# Substitutions in a minibinder against a Knr4/Smi1-like protein

This site on an actinomycete Knr4/Smi1-like domain-containing protein poses a mixed chemical problem: a binder must accommodate positively charged arginines, a hydrophobic patch and a glycine-rich loop that offers mostly backbone. All structures and binding outcomes described here were computed, and none has experimental support.

Target sequence: MTGYWETIAGWFAVHAPPCQEQLVASRGAEPSAVDALEVTVGETLPDDVRAHFLRHGGTGGVAFFEYSGLSVEGAARRWRGLGNLLAQGVFDGFVPRELAGDERVLSVWWSPGWLPFAQDGGGNLYCVDLDPPRAGARGQVIAWEVHGGPTRPLAPSFEEYLRHYRDELSSGRWVYDAYSGIFDRVGAGTSPQVLSDE

Starting 80-residue minibinder: NRRFDQFRDSFAEEVDFAADRFPESDRPFFDEMLKEFERNFDEIIEKNPGDDDKILEELNSLYWKSLFDLWELYRDLRRR

The predicted pose of the binder on its target:
Amino acid sequence: MTGYWETIAGWFAVHAPPCQEQLVASRGAEPSAVDALEVTVGETLPDDVRAHFLRHGGTGGVAFFEYSGLSVEGAARRWRGLGNLLAQGVFDGFVPRELAGDERVLSVWWSPGWLPFAQDGGGNLYCVDLDPPRAGARGQVIAWEVHGGPTRPLAPSFEEYLRHYRDELSSGRWVYDAYSGIFDRVGAGTSPQVLSDE
Amino acid sequence: NRRFDQFRDSFAEEVDFAADRFPESDRPFFDEMLKEFERNFDEIIEKNPGDDDKILEELNSLYWKSLFDLWELYRDLRRR
Repeated sequence: MTGYWETIAGWFAVHAPPCQEQLVASRGAEPSAVDALEVTVGETLPDDVRAHFLRHGGTGGVAFFEYSGLSVEGAARRWRGLGNLLAQGVFDGFVPRELAGDERVLSVWWSPGWLPFAQDGGGNLYCVDLDPPRAGARGQVIAWEVHGGPTRPLAPSFEEYLRHYRDELSSGRWVYDAYSGIFDRVGAGTSPQVLSDE
Repeated sequence: NRRFDQFRDSFAEEVDFAADRFPESDRPFFDEMLKEFERNFDEIIEKNPGDDDKILEELNSLYWKSLFDLWELYRDLRRR
């Protein structure tokens, strides 16, 4: 994972200086704070997820596209908050809209098995799935959309998600807007050789 | 009360995080949302004197309702 962040940092330095500043300023959580997070969620973390929080989860703030990484404390707060809403019945009758029948992710609006690790500021999350159905992989990365519920898996592990992120940034297909903090994929509806958005 | 203030401090942090992703000209939308939260926060405390459990229950509901409103504002501003 260290080599992936080195490549991502190189891309940030050229294309997204604010994200580079956040990455350089980031600090890891204490091992005892990560241990406390495991107690809070009732699950041990996969080694790659634990390593992430030990590297960046003291401060949070590292960019995963337009999502901002959570500190250990921020992850726990968001997890408890969504758990409280679930227990209060706020999600009663909500049906996931982004799964398309994918059996790798539990078909509920929120699960205590999902650990948030990044947020976009609009209520959407990236989560690590610590308790998937049999068809899923423990440690798989999903998104959670405030108006759509959980998504199909984005990657089979946090490390594979980070590898994908590195490869996507390195592809030359992404532009960062410093004013909005949004990452736009160039030519999402067109070929990179045809710049129809011009 | 420290437990009450945690709701206010947490919501203010969420508002600042969201507002920082938009131009300064959008700041008044977020400022108004924070002012509304603070008015409701104070009202809950005032109407339940000495009933800390009731206050915490209502502040939790206010906090999450306010977060959903903030996230809706965020999405509305993105669509412009």

Binder helix 1 initially formed salt bridges with target R77 and R78, while helix 3 ran from target L85 past V146 and H147 to I182. Each round modified the best design so far.

## Round 1: W64F and W71D

In helix 3, binder W64 rested on target L85, and W71 on target G122, G123 and V146. Replacing both was predicted to weaken binding, and the pair was dropped. The variant could not be placed reliably, leaving the cause unresolved.

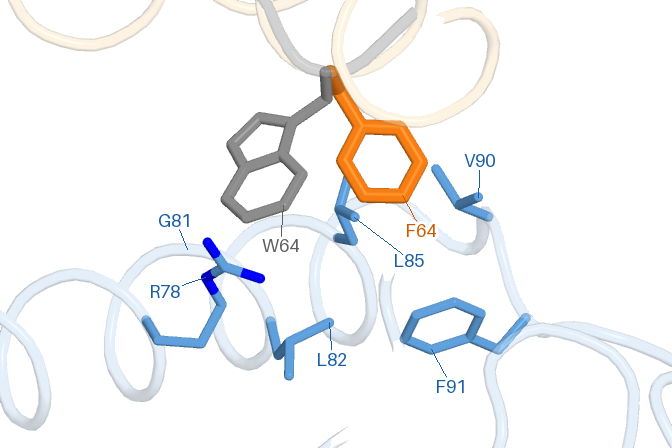
W64F overlaid on the earlier pose near target L85, V90 and F91, with the old side chain gray, the new orange and target residues blue. Here and below, any dashes link polar atoms that lie close in one sampled model; some don't hold up in repeat predictions, and the text doesn't count them.

## Round 2: F17L and Y74M

Binder F17 touched target S68, Q119 and G121; binder Y74 covered target G121 and G122 and hydrogen-bonded to the D120 backbone. The variant was inferior by the score and was discarded. No dependable pose emerged, but flat rings may suit this exposed backbone better than aliphatic chains.

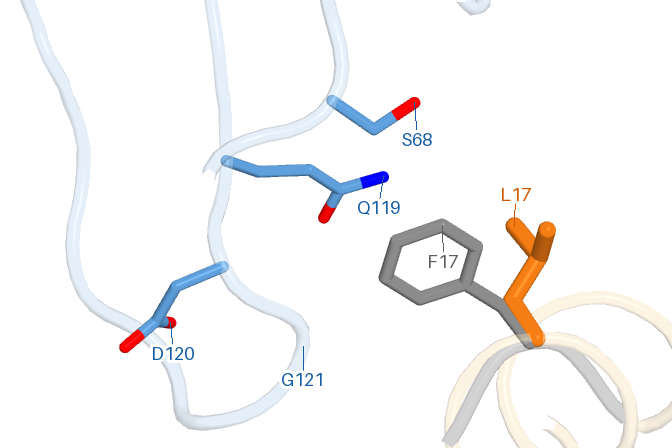
F17L overlaid on the earlier pose beside target S68, Q119 and G121.

## Round 3: S10D

Binder S10, in helix 1, had no consistent target contact. Aspartate was predicted to strengthen binding and was kept. It formed a salt bridge with target R77, suggesting a benefit from complementary charge, and binder W71 gained packing against target R78.

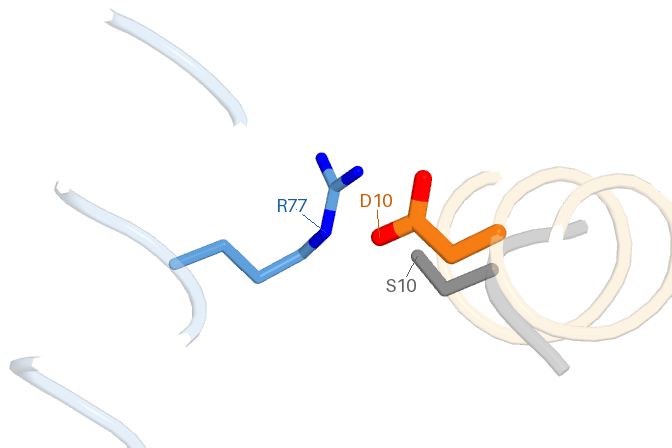
S10D beside target R77.

## Round 4: R21Y and L67G

Binder R21 hydrogen-bonded to the target E66 backbone, and binder L67 grazed target R78. The result, a far poorer predicted binder, was rejected. Its placement was uncertain; losing the arginine's hydrogen bond or loosening helix 3 with glycine could have contributed.

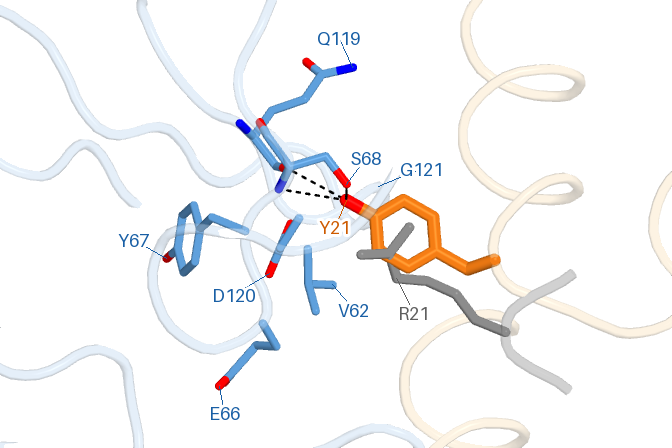
R21Y near target E66, S68 and Q119.

## Round 5: W71D and R79S

Binder W71 lay against target R78, G122, G123 and V146, whereas binder R79 had no regular partner. The pair was far superior by the score and was carried forward.

Binder D71 touched target G122 and V146 and hydrogen-bonded to N124. The pose shifted, adding packing by binder E13, E14 and F17 but costing binder Y74 and R78 their hydrogen bonds to target backbone. A small polar residue may have let the helices reseat, although neither substitution was isolated and W71D had fared worse in the context of round 1.

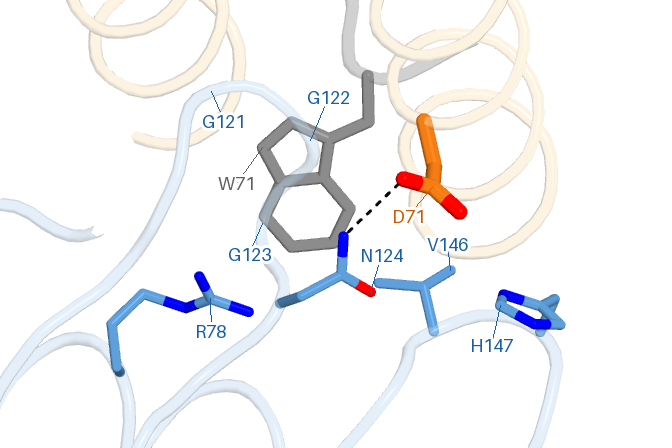
W71D among target G122, N124 and V146.

## Round 6: F17P and F68N

Binder F17 contacted target S68, Q119 and D120, and binder F68 met target H147. The substitutions were predicted to weaken binding greatly and were abandoned. No reliable complex resulted. Proline probably disrupted helix 1, and asparagine may have sacrificed hydrophobic packing.

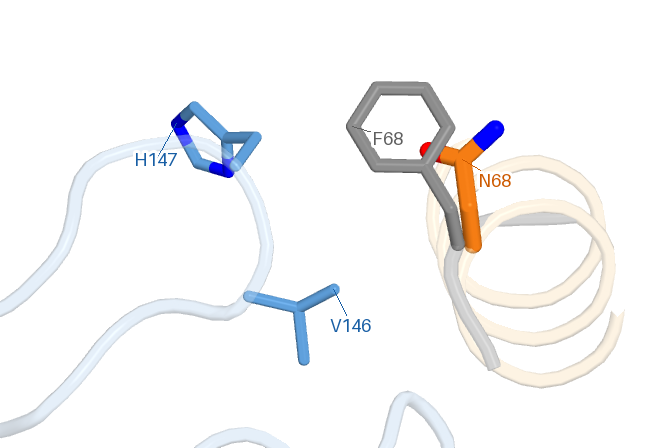
F68N overlaid on the earlier pose near target V146 and H147.

## Round 7: R75I

Binder R75 lay against target H147 and hydrogen-bonded to it. Isoleucine gave a much poorer predicted binder, so arginine stayed. Although the new pose was uncertain, a short, branched hydrocarbon presumably could not replace arginine's reach and hydrogen bonding.

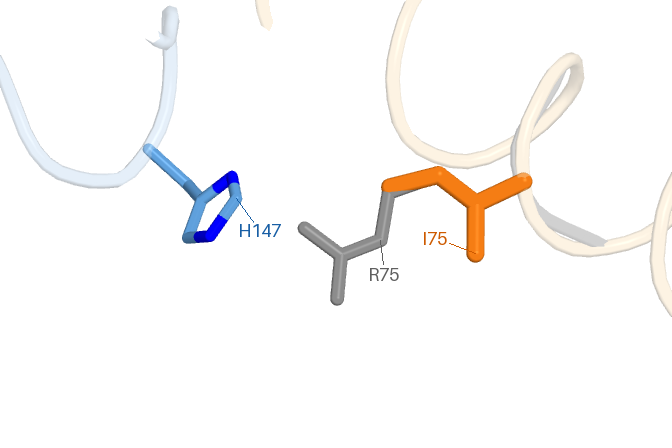
R75I overlaid on the earlier pose beside target H147.

## Round 8: N60A

Binder N60 hydrogen-bonded to target N84 and touched L85 and Q88. Alanine was superior by the score and was adopted. It retained only the Q88 contact, and binder P23 left target Y179. These losses do not explain the gain; alanine may have stabilized helix 3.

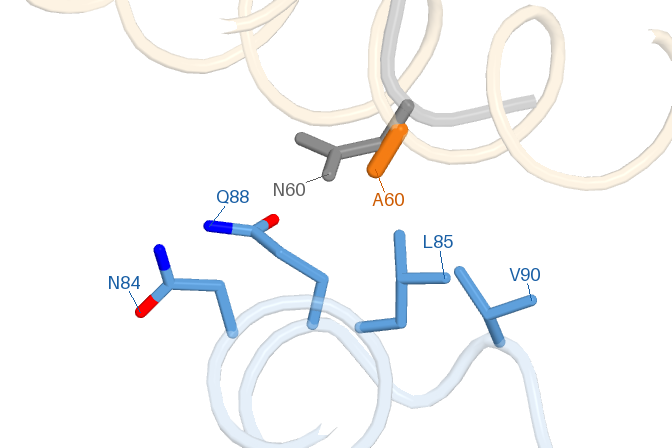
N60A near target N84, L85 and Q88.

## Round 9: F17Y and Y74H

Binder F17 sat against target S68, Q119 and D120, and binder Y74 against target D120, G121 and G122. The variant was far inferior by the score and was set aside. H74 kept that packing and added a backbone hydrogen bond, but Y17 touched only Q119, and binder E14 lost bonds to target R77 and Q119. Either substitution may have unsettled helix 1.

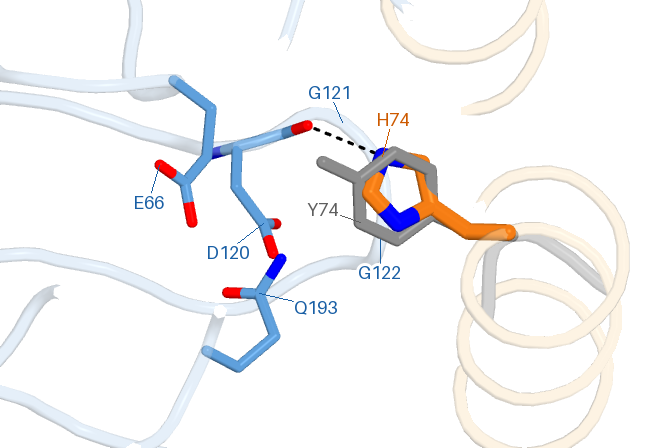
Y74H against target D120, G121 and G122.

## Round 10: R21K

Binder R21 hydrogen-bonded to target S68 and the E66 and Q119 backbones while touching D120 and G121. Lysine left predicted binding about the same and was not adopted. It preserved everything except the backbone bonds, suggesting that those were dispensable.

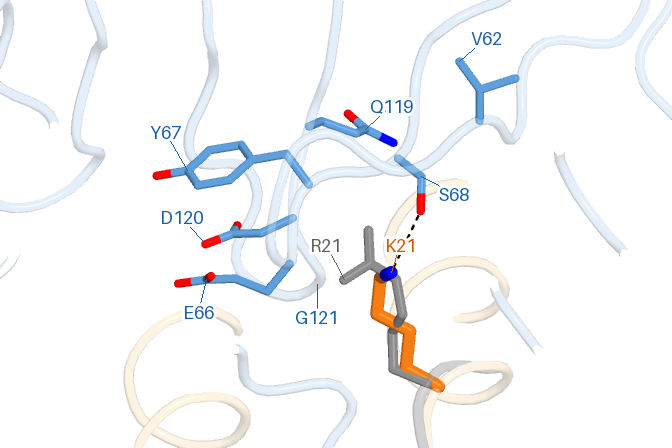
R21K near target S68, D120 and G121.

## Round 11: L56I and R78Q

Binder L56 brushed target Q88; binder R78 formed a salt bridge with target E66 and touched I182. The variant was comparable by the score and was not retained. I56 settled against Q88, and Q78 hydrogen-bonded to the target Y179 backbone. A new salt bridge between binder R75 and target D120 may have helped offset losses, including binder E72's hold on target H147.

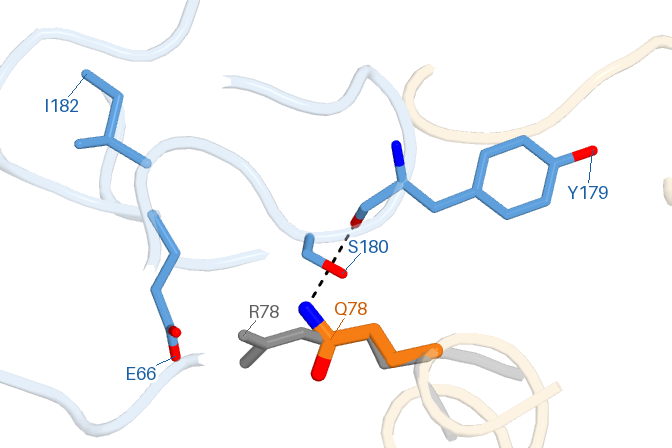
Binder R78Q near target E66, Y179 and I182.

## Round 12: F17W and A18M

Binder F17 covered target S68, Q119 and D120, and neighboring A18 touched target G121. Enlarging both was predicted to weaken binding sharply, and neither change was kept. M18 still met G121, but W17 lost D120, and binder E14 and R21 lost hydrogen bonds, consistent with crowding.

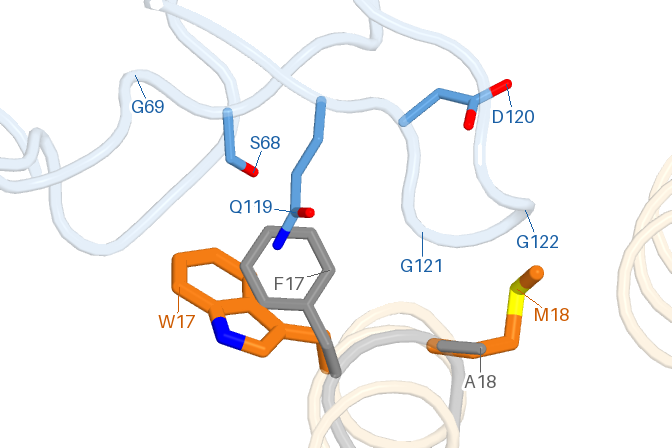
F17W and A18M beside target S68, Q119 and G121.

## Round 13: S61Q and F68L

Binder S61 skimmed target V90, and binder F68 leaned on target H147. The substitutions produced a better predicted binder, and both were kept. Q61 remained marginal, while L68 reached target V146 as well as H147. Leucine may have fitted better, but its effect was not isolated.

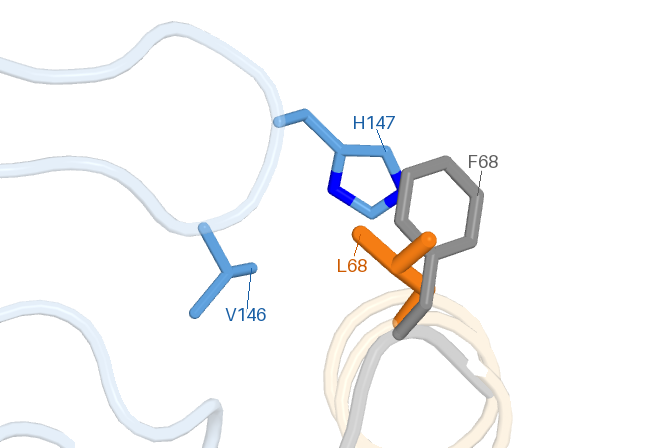
F68L against target V146 and H147.

## Round 14: Q6R and F29Y

Neither binder Q6 in helix 1 nor F29 in helix 2 consistently touched the target. Predicted binding was essentially unchanged, and the pair was left out. The new residues also lacked lasting contacts, which probably explains the result.

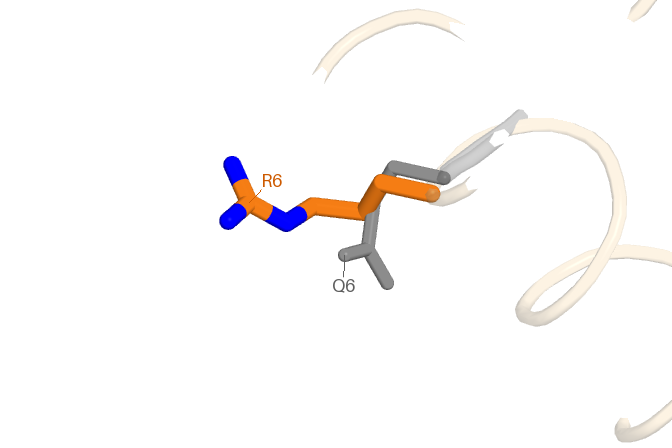
Q6R, with no target residue close enough to draw.

## Round 15: E13D and R21K

Binder E13 touched target R77, and binder R21 hydrogen-bonded to target E66, S68 and Q119. The variant was level by the score and was passed over. D13 added a salt bridge to R77, and K21 lost the Q119 bond. Binder D10 regained a bridge to R77 while E14 lost its own, suggesting that these acids could stand in for one another.

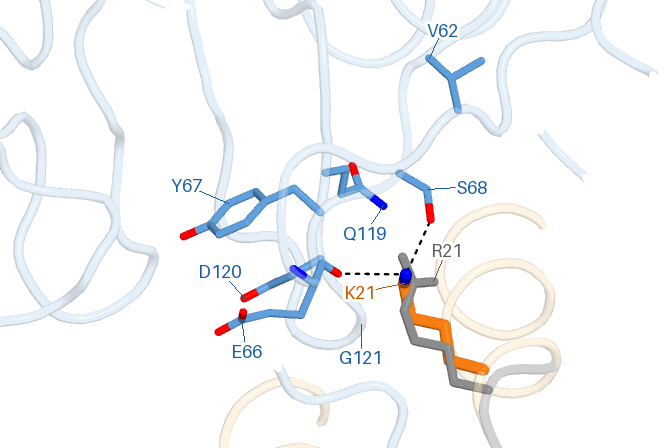
R21K beside target E66, S68 and Q119.

## Round 16: R3L and R21H

Binder R3 scarcely reached target Q88, while binder R21 held its hydrogen bonds to target E66, S68 and Q119. Predicted binding stayed similar, and neither substitution advanced. H21 touched only target G121, but L3 met target N84. New contacts from binder Q6 and F7 to the same target helix may have compensated.

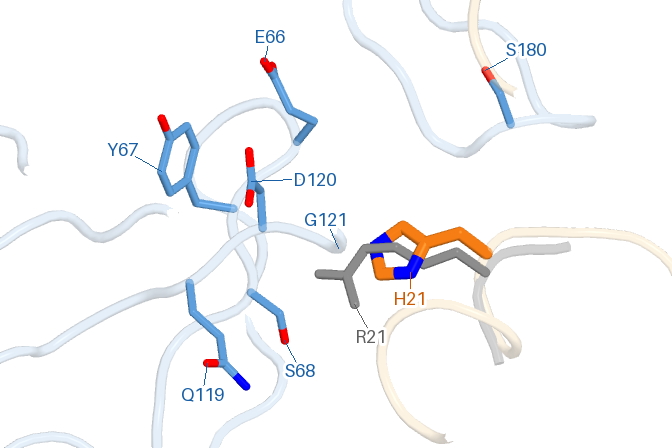
R21H near target S68, Q119 and G121.

## Round 17: R3Q and R78M

Binder R3 lightly touched target Q88, and binder R78 engaged target E66 and I182. The result was an equivalent predicted binder and was not kept. Q3 had no persistent partner, while M78 lay against target Y179 and S180, perhaps trading the salt bridge for packing.

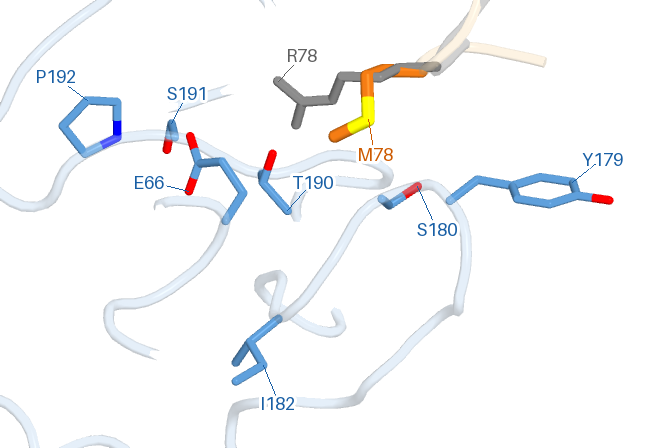
Binder R78M near target E66, Y179 and S180.

## Round 18: W64F

Binder W64 nestled among target L85, V90, F91, F94, W109, W144 and V146. Phenylalanine was about equal by the score, and tryptophan stayed. F64 lost W109 and W144 but kept the rest, so the smaller ring apparently filled enough of the pocket.

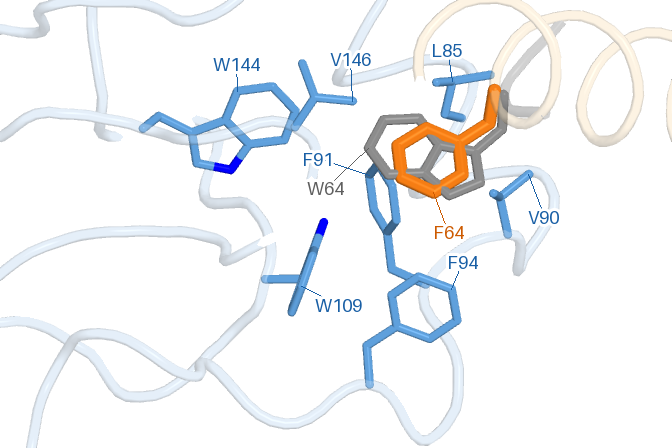
W64F among target L85, F91, F94, W109 and W144.

## The resulting design and the target's preferences

The best design overall came from round 13 and carried S10D, N60A, S61Q, F68L, W71D and R79S. It was a far better predicted binder than the start, with a confidently modelled interface.

Final sequence: NRRFDQFRDDFAEEVDFAADRFPESDRPFFDEMLKEFERNFDEIIEKNPGDDDKILEELAQLYWKSLLDLDELYRDLRSR

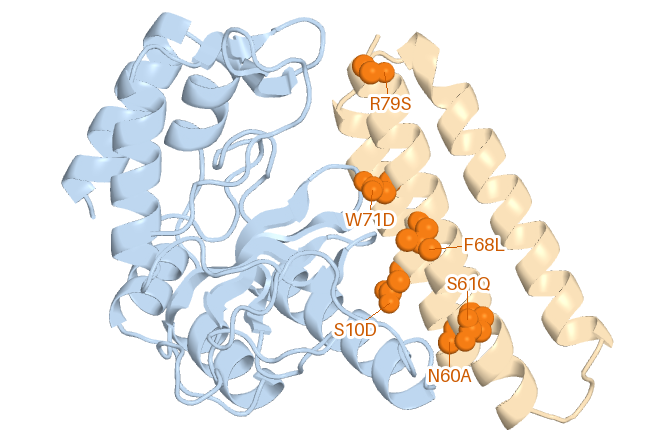
The final complex, with the target pale blue, the binder pale orange and side chains changed from the start as orange spheres.

On binder helix 1, the predictions favored acids at 10, 13 and 14 facing the target's arginines, with phenylalanine at 17 and a small residue at 18 beside the glycine-rich loop. On helix 3, they favored alanine at 60, an aromatic ring at 64 in the hydrophobic pocket, tyrosine at 74 over the loop, and arginine at 75. Leucine at 68 and aspartate at 71, each gained within a pair, appeared to suit the surface around target V146 and H147, where binder E72 also hydrogen-bonded. Binder position 21 tolerated lysine or histidine, and 78 glutamine or methionine.

The predictions argued against isoleucine at 75 and, from paired substitutions only, against proline or glycine within the contacting helices, extra bulk at 17 and 18, and replacing F17 or Y74.